Our starting design is a nanobody seated against a thioredoxin family protein from Bacillales. Every structure and binding effect we will discuss is computed, not measured.

The target: MGSAKSSASSLISLDSQKFEKYIKEKENIWVYIGRPTCDECDRFSPVLKEVLKENNKQIYYYNTDKARKENEQEMVNQLNKLGVKTVPTMINFKNGKVINTVVGYQDKVSLEKLLKD

The starting nanobody: DVQLVESGGGLVQAGGSLRVSCAASGRTSSIYAIGWFRQAPGKEREFVAAIIWSGRDTYYADSVKGRFTISRDSAKNTVYLQMNSLKPEDTAVYYCAAIGSLQIGLLSDEKYYNYWGQGTQVTVSS

This is the structural model for those sequences.
Amino acid sequence: MGSAKSSASSLISLDSQKFEKYIKEKENIWVYIGRPTCDECDRFSPVLKEVLKENNKQIYYYNTDKARKENEQEMVNQLNKLGVKTVPTMINFKNGKVINTVVGYQDKVSLEKLLKD
Amino acid sequence: DVQLVESGGGLVQAGGSLRVSCAASGRTSSIYAIGWFRQAPGKEREFVAAIIWSGRDTYYADSVKGRFTISRDSAKNTVYLQMNSLKPEDTAVYYCAAIGSLQIGLLSDEKYYNYWGQGTQVTVSS
Repeated sequence: MGSAKSSASSLISLDSQKFEKYIKEKENIWVYIGRPTCDECDRFSPVLKEVLKENNKQIYYYNTDKARKENEQEMVNQLNKLGVKTVPTMINFKNGKVINTVVGYQDKVSLEKLLKD
Repeated sequence: DVQLVESGGGLVQAGGSLRVSCAASGRTSSIYAIGWFRQAPGKEREFVAAIIWSGRDTYYADSVKGRFTISRDSAKNTVYLQMNSLKPEDTAVYYCAAIGSLQIGLLSDEKYYNYWGQGTQVTVSS
């Protein structure tokens, strides 16, 4: 099958428990919220991975298909607290607080601007 | 632009079985999940079962676990609800509904469903 191991390294898997932990610990992170079962996510993810790889950056990936299987109520509670209603969505946290929420498909130029700092 | 059409409702004796169908048409690539809900006269509509469209994960209300089975025929874009060991309490209009491919939410909560069928009556006589 595919040999996309290097593309997986630019997105670091994040489950619900770790997501909540990093917010409580006031981490400075970007989180991509998506799922493989979303057509728009399927088109967006390769672009995001390319930009991350070209800039030697890694961000967290909250896969809602996995999160739902682990604990649907916990996933929905978490995302409701963050105001996230759709995928794909990217969130930037600083000191445990949301400083930017980016909803929907973003092209390479937009991603480069968003991820610059 | 997803259309959902239920069929297969009818009258059945308690202890019997019935299969209802939900045929999806239109932009079926925009479906994330299909759910069944039911509403008896004078009662709130309640969740019955759901299935993830592209996967096979299934979810059931406690009241129907072990008696009802939800499944999908991928060739026909059709979801089935097989209802066994039927009770008079199962009498209701059964609605098929879909969650869109971009949505996040509880499969058991009707407010997250974007598309709805017209309903099919299931009547279980004692």

Numbering runs sequentially along each chain and follows no antibody scheme. The binder's CDR3 loop makes most of the contact: its backbone hydrogen-bonds to target Arg35, Lys85 and Val87, while its side chains lean on a helical surface around target Glu72, Val76 and Leu79. CDR1 and CDR2 sit alongside, near target Arg68 and Lys69.

## Round 1: L102N

We begin in CDR3, where binder Leu102 pairs its backbone with that of target Val87. The prediction for L102N: probably a far better binder, and we carry it forward.

Asparagine keeps the pairing, rests against target Thr86 and Val87, and adds hydrogen bonds to Glu40 and the Val87 backbone. Its small amide seems to use polar partners that leucine cannot.

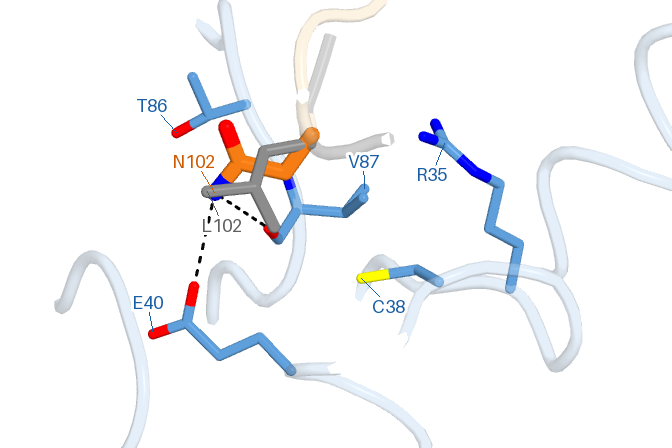
L102N, with the old side chain gray, the new one orange, and target residues including Glu40, Thr86 and Val87 blue. Here and below, any dashes link polar atoms that lie close in one sampled model; some don't hold up in repeat predictions, and the text doesn't count them.

## Round 2: S54Y, N102Y, L106Y

Binder Ser54 grazes target Thr37, Asn102 holds the bonds we just met, and Leu106 lies against target Glu72, Gln73 and Val76. The triple-tyrosine variant is predicted to leave the nanobody far less able to bind, so we set it aside.

Tyr54 finds no lasting partner, Tyr106 touches what leucine did, and Tyr102 loses the amide's hydrogen bonds. That loss may matter, though we cannot separate the three changes.

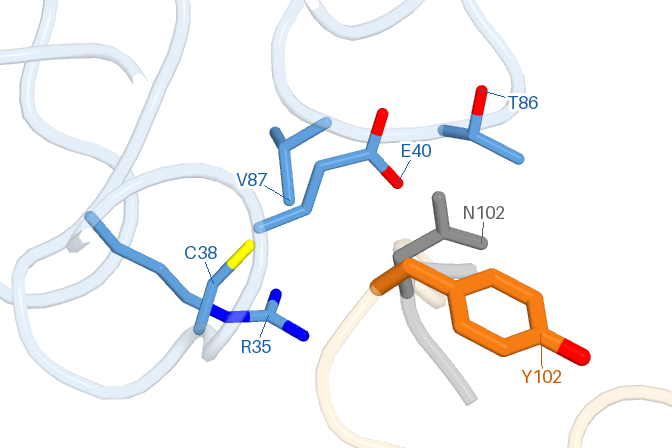
N102Y beside target Glu40, Thr86 and Val87.

## Round 3: N102Q, L107W

Binder Asn102 links target Glu40 and Val87, while Leu107 touches target Arg68 and bonds through its backbone to Glu72. Together, these substitutions make predicted binding far weaker, and neither stays.

No reliable pose emerges, so we have no contacts to read. Both side chains grow, and either might crowd the loop.

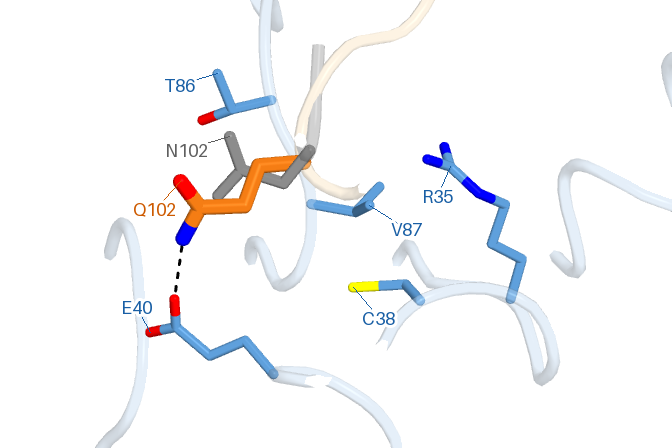
N102Q with target Glu40, Thr86 and Val87.

## Round 4: S101K, L107V

Binder Ser101 and Leu107 make backbone hydrogen bonds to target Arg35 and Glu72, respectively. The computed verdict on this pair: probably a far worse binder. We keep only L102N.

The variant's placement is uncertain. Lysine near the target's positive Arg35 could be unfavorable, but valine may also contribute.

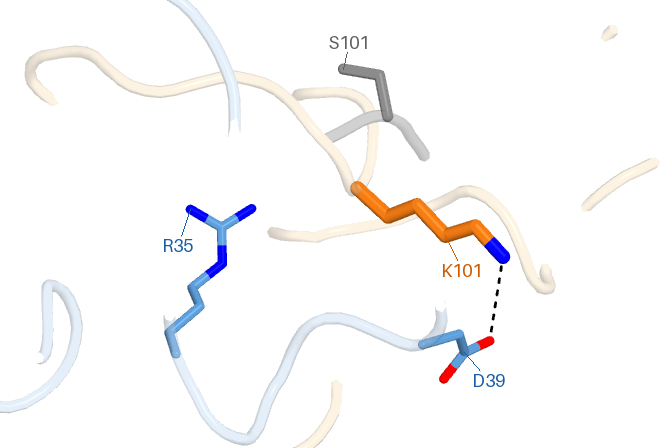
S101K with target Arg35 and Asp39.

## Round 5: I52W

Over in CDR2, Ile52 has no consistent contact with the target. The I52W variant is expected to bind less well than the best design so far, and we drop it.

Yet tryptophan does reach target Asp65 and Lys69. Perhaps covering charged groups with a large ring costs more in lost hydration than the contact repays.

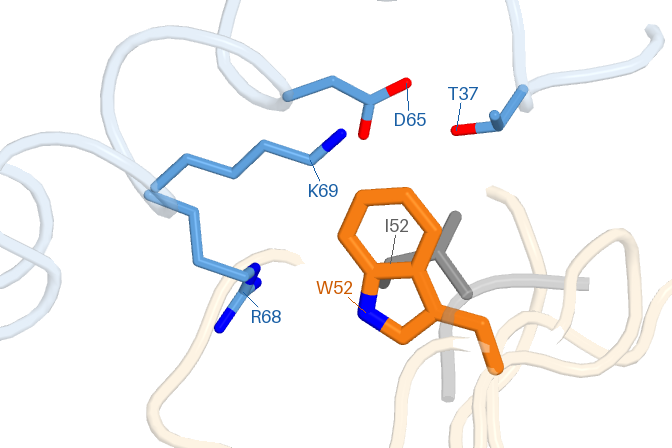
I52W near target Asp65, Arg68 and Lys69.

## Round 6: Y32H, G55D, L107I

Binder Tyr32 rests on target Arg35 and Thr37 and hydrogen-bonds to Asp65 and Arg68. Binder Gly55 has no regular partner, and Leu107 meets target Arg68 and Glu72. The prediction for this trio: probably a better binder. All three go forward.

His32 keeps only the Arg35 contact, Ile107 settles against Glu72, and Asp55 forms salt bridges with target Arg68 and Lys69. Nearby, binder Ile52 and Asp57 now engage Arg68, the latter giving up Lys69. An acid facing two basic residues is an appealing explanation, but this round does not isolate it.

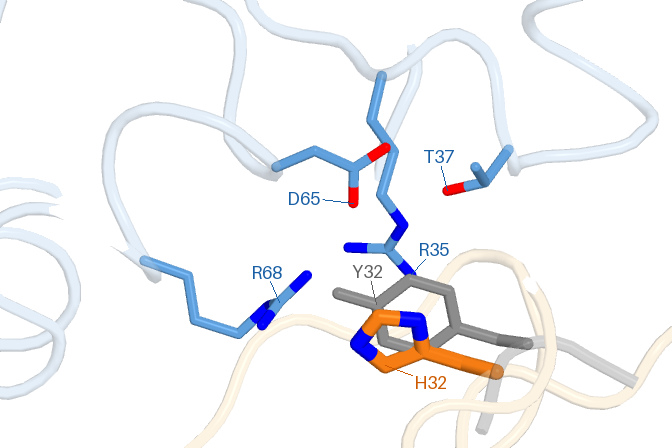
Y32H among target Arg35, Thr37, Asp65 and Arg68.

## Round 7: H32Y

Now binder His32, which leans on target Arg35, returns to tyrosine. H32Y makes modelled binding weaker, so histidine stays.

Tyrosine retains Arg35 and even regains a hydrogen bond to target Arg68. This single substitution tells us histidine is preferred in this setting, though the contacts do not tell us why.

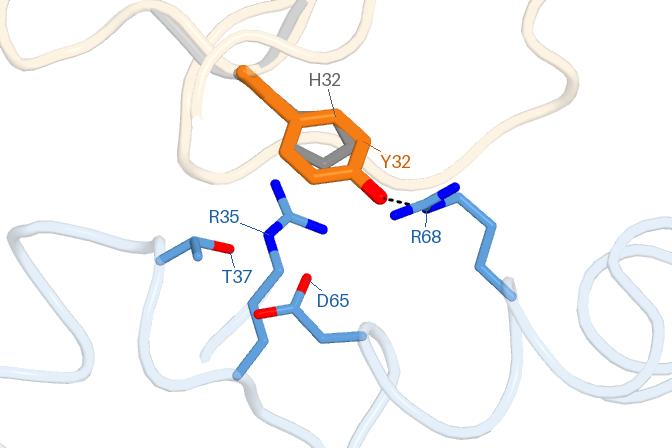
H32Y with target Arg35 and Arg68.

## Round 8: D55W, L106V

Binder Asp55 bridges target Arg68 and Lys69, and Leu106 covers target Glu72, Gln73 and Val76. This variant is predicted to leave the nanobody much less able to bind, and we discard it.

Trp55 touches target Thr37, Asp65 and Lys69 but cannot form salt bridges, and the shorter Val106 misses Gln73. Lost charge pairing and lost reach could both count.

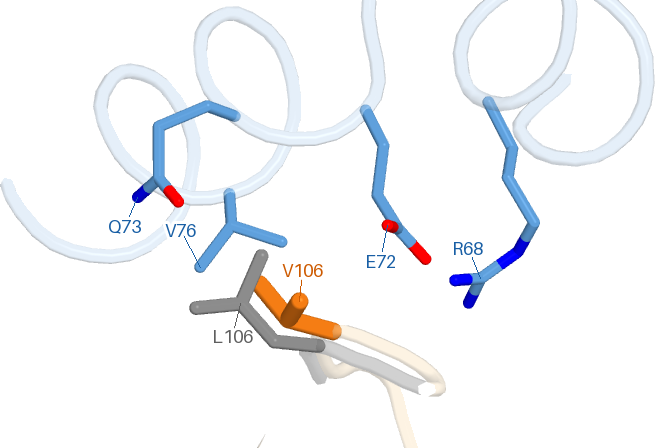
L106V facing target Glu72, Gln73 and Val76.

## Round 9: I104F, G105L, L106R

Binder Ile104 nestles among target Leu79, Lys85, Thr86 and Val87. Next along the loop, Gly105 skims target Glu72 and Val76, where Leu106 also rests. These substitutions make computed binding far weaker, and none is kept.

We get no trustworthy pose. Three larger side chains in a row may simply not fit.

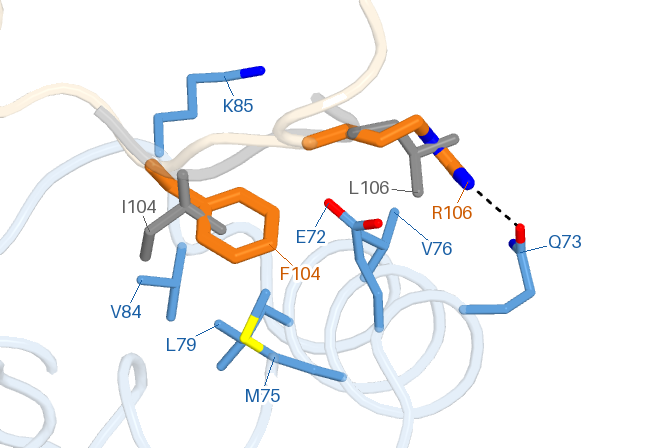
I104F and L106R with target Glu72, Val76, Leu79 and Lys85.

## Round 10: S29T, D55G

In the best design so far, Ser29 hydrogen-bonds to target Asp39, and Asp55 pairs with target Arg68 and Lys69. The forecast for these substitutions: probably a worse binder, so we pass.

Thr29 only brushes Asp39, and Gly55 loses the salt bridges, although binder Asp57 picks up Lys69. This again suggests Asp55 is useful, but the lost bond at position 29 may share the blame.

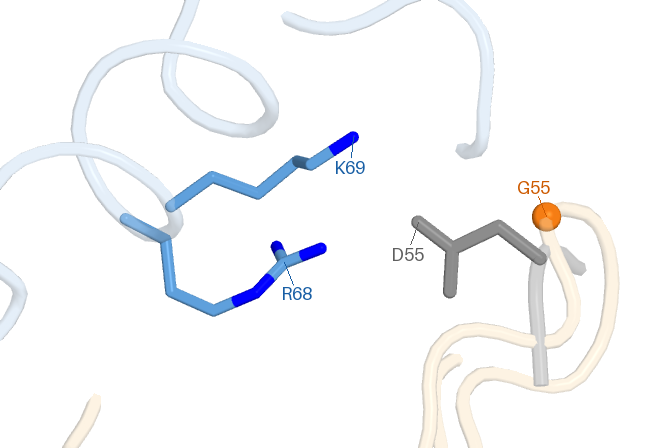
D55G opposite target Arg68 and Lys69.

## Round 11: H32S, I107P

Binder His32 lies against target Arg35, while Ile107 touches target Glu72 and bonds to it through the backbone. The variant is expected to be less able to bind, and we leave it behind.

Serine scarcely reaches Arg35. Proline still touches Glu72 but has no backbone NH to donate. Binder Tyr59 gains a hydrogen bond to Glu72, apparently too little compensation.

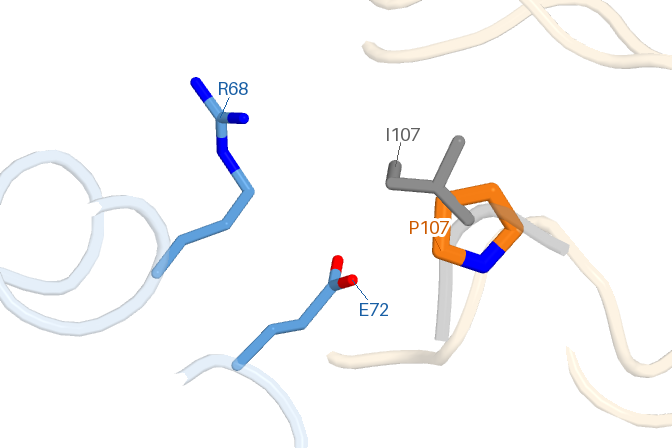
I107P beside target Arg68 and Glu72.

## Round 12: Y59F, I104L, G105K

Binder Tyr59 hydrogen-bonds to target Arg68, Ile104 sits by target Leu79, and Gly105 grazes the helix. Changing all three makes predicted binding far weaker, so the best design so far stands.

The pose is too doubtful to interpret. The missing hydroxyl, the altered branching and the bulk replacing glycine are all suspects.

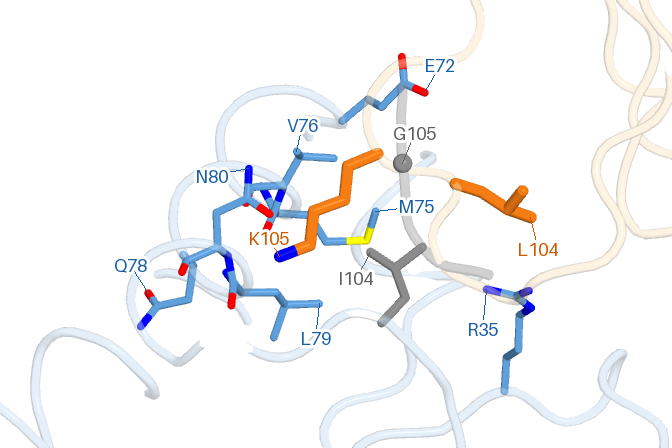
I104L and G105K, laid onto the earlier design's pose, with target Glu72, Val76 and Leu79.

## Round 13: S101D

Binder Ser101 holds target Arg35 through its backbone. The prediction for S101D: probably a neutral change, and serine remains.

Aspartate keeps that bond, touches target Cys38 and hydrogen-bonds to the backbone of Asp39. But it also brings its negative charge close to that of Asp39, so gain and repulsion may cancel.

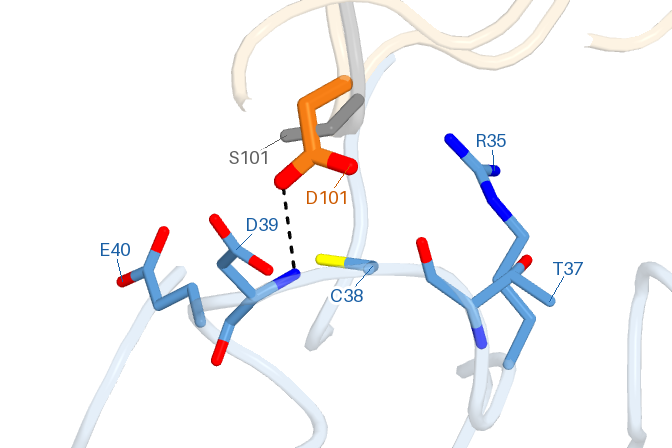
S101D near target Arg35, Cys38 and Asp39.

## Round 14: Q103P, D109N

Binder Gln103 also bonds to target Arg35 through its backbone, whereas Asp109 has no stable target partner. This variant is predicted to leave the nanobody far less able to bind, and we drop it.

No dependable pose results. Proline might distort CDR3, though we cannot rule out an effect of D109N.

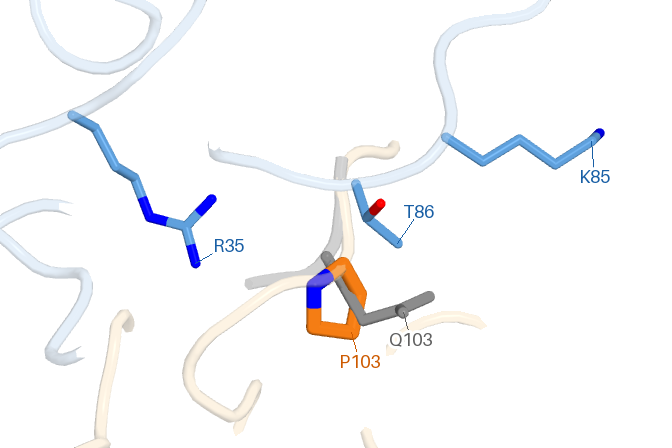
Q103P with target Arg35, Lys85 and Thr86.

## Round 15: S101R, I104V, L106Y

Binder Ser101 holds target Arg35, Ile104 meets target Leu79 and Lys85 through Val87, and Leu106 lies on the helix. Together, the substitutions make modelled binding weaker, and none goes forward.

Arg101 and Tyr106 add no partners. Val104 gains target Thr64 but loses Thr86 and Val87, which may loosen the fit; a positive charge near Arg35 could also hurt.

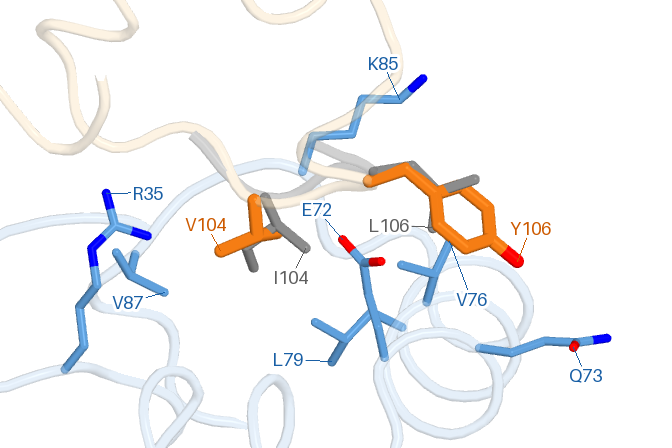
I104V and L106Y with target Glu72, Val76, Leu79 and Lys85.

## Round 16: I52Y, S101N

Binder Ile52 rests against target Arg68, and Ser101 has its backbone bond to target Arg35. The computed verdict on this pair: probably a better binder. It becomes the best design so far.

Both old contacts survive. Tyr52 adds a hydrogen bond to target Glu72, although binder Tyr59 loses its bond to Arg68. Asn101 touches target Cys38 and bonds to the backbones of Thr37 and Asp39, much as aspartate engaged this loop but without the charge. Either substitution, or both, could supply the gain.

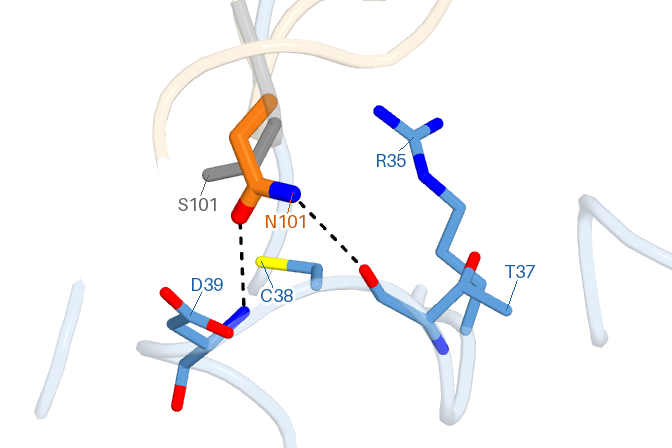
S101N beside target Arg35, Thr37, Cys38 and Asp39.

## Round 17: Y52F, G105I

Binder Tyr52 engages target Arg68 and Glu72, while Gly105 skims target Glu72, Met75 and Val76. The variant is expected to be less able to bind, so we keep neither substitution.

Phenylalanine retains Arg68 but lacks the hydroxyl for Glu72, and Ile105 adds bulk with little contact. Elsewhere, binder His32 and Asn102 gain hydrogen bonds while Ser54 and Asn101 lose contacts, so the hydroxyl is only one possible cause.

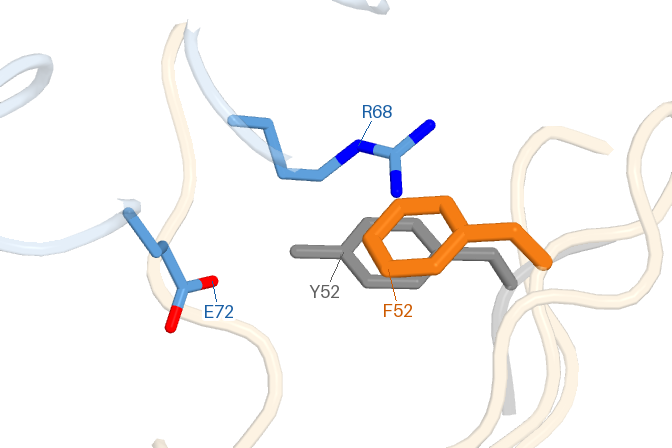
Y52F facing target Arg68 and Glu72.

## The overall best design

The round 16 design comes out on top. It carries Y32H, I52Y, G55D, S101N, L102N and L107I, and is predicted to bind far better than the start, with a confidently modelled interface.

Its sequence: DVQLVESGGGLVQAGGSLRVSCAASGRTSSIHAIGWFRQAPGKEREFVAAIYWSDRDTYYADSVKGRFTISRDSAKNTVYLQMNSLKPEDTAVYYCAAIGNNQIGLISDEKYYNYWGQGTQVTVSS

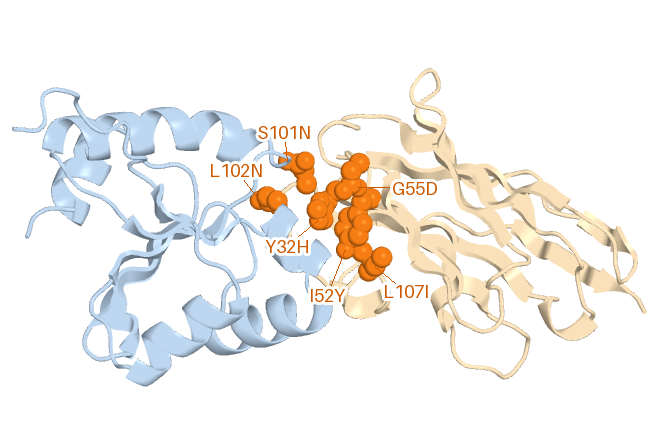
The final complex, with the target pale blue, the binder pale orange, and side chains that differ from the start as orange spheres.

So what does this target want? In CDR3, the predictions favor small, neutral amides at binder positions 101 and 102, facing the target's loops. Asn102 has the clearest support, although its bond to target Glu40 is absent from the final model. They also favor keeping Ile104 by target Leu79 and Val87, Leu106 on the helix, and the backbone bonds from binder positions 101 through 104 and 107.

In the other loops, they favor histidine at 32 against target Arg35 and, on evidence from combined substitutions, an acid at 55 facing target Arg68 and Lys69 and tyrosine at 52 reaching target Glu72.

They disfavor tryptophan at 52 and tyrosine at 32. More tentatively, since these changes never come alone, they argue against positive charge at 101, extra bulk at 102 or 105, and proline at 103 or 107, where the binder's backbone itself holds the target.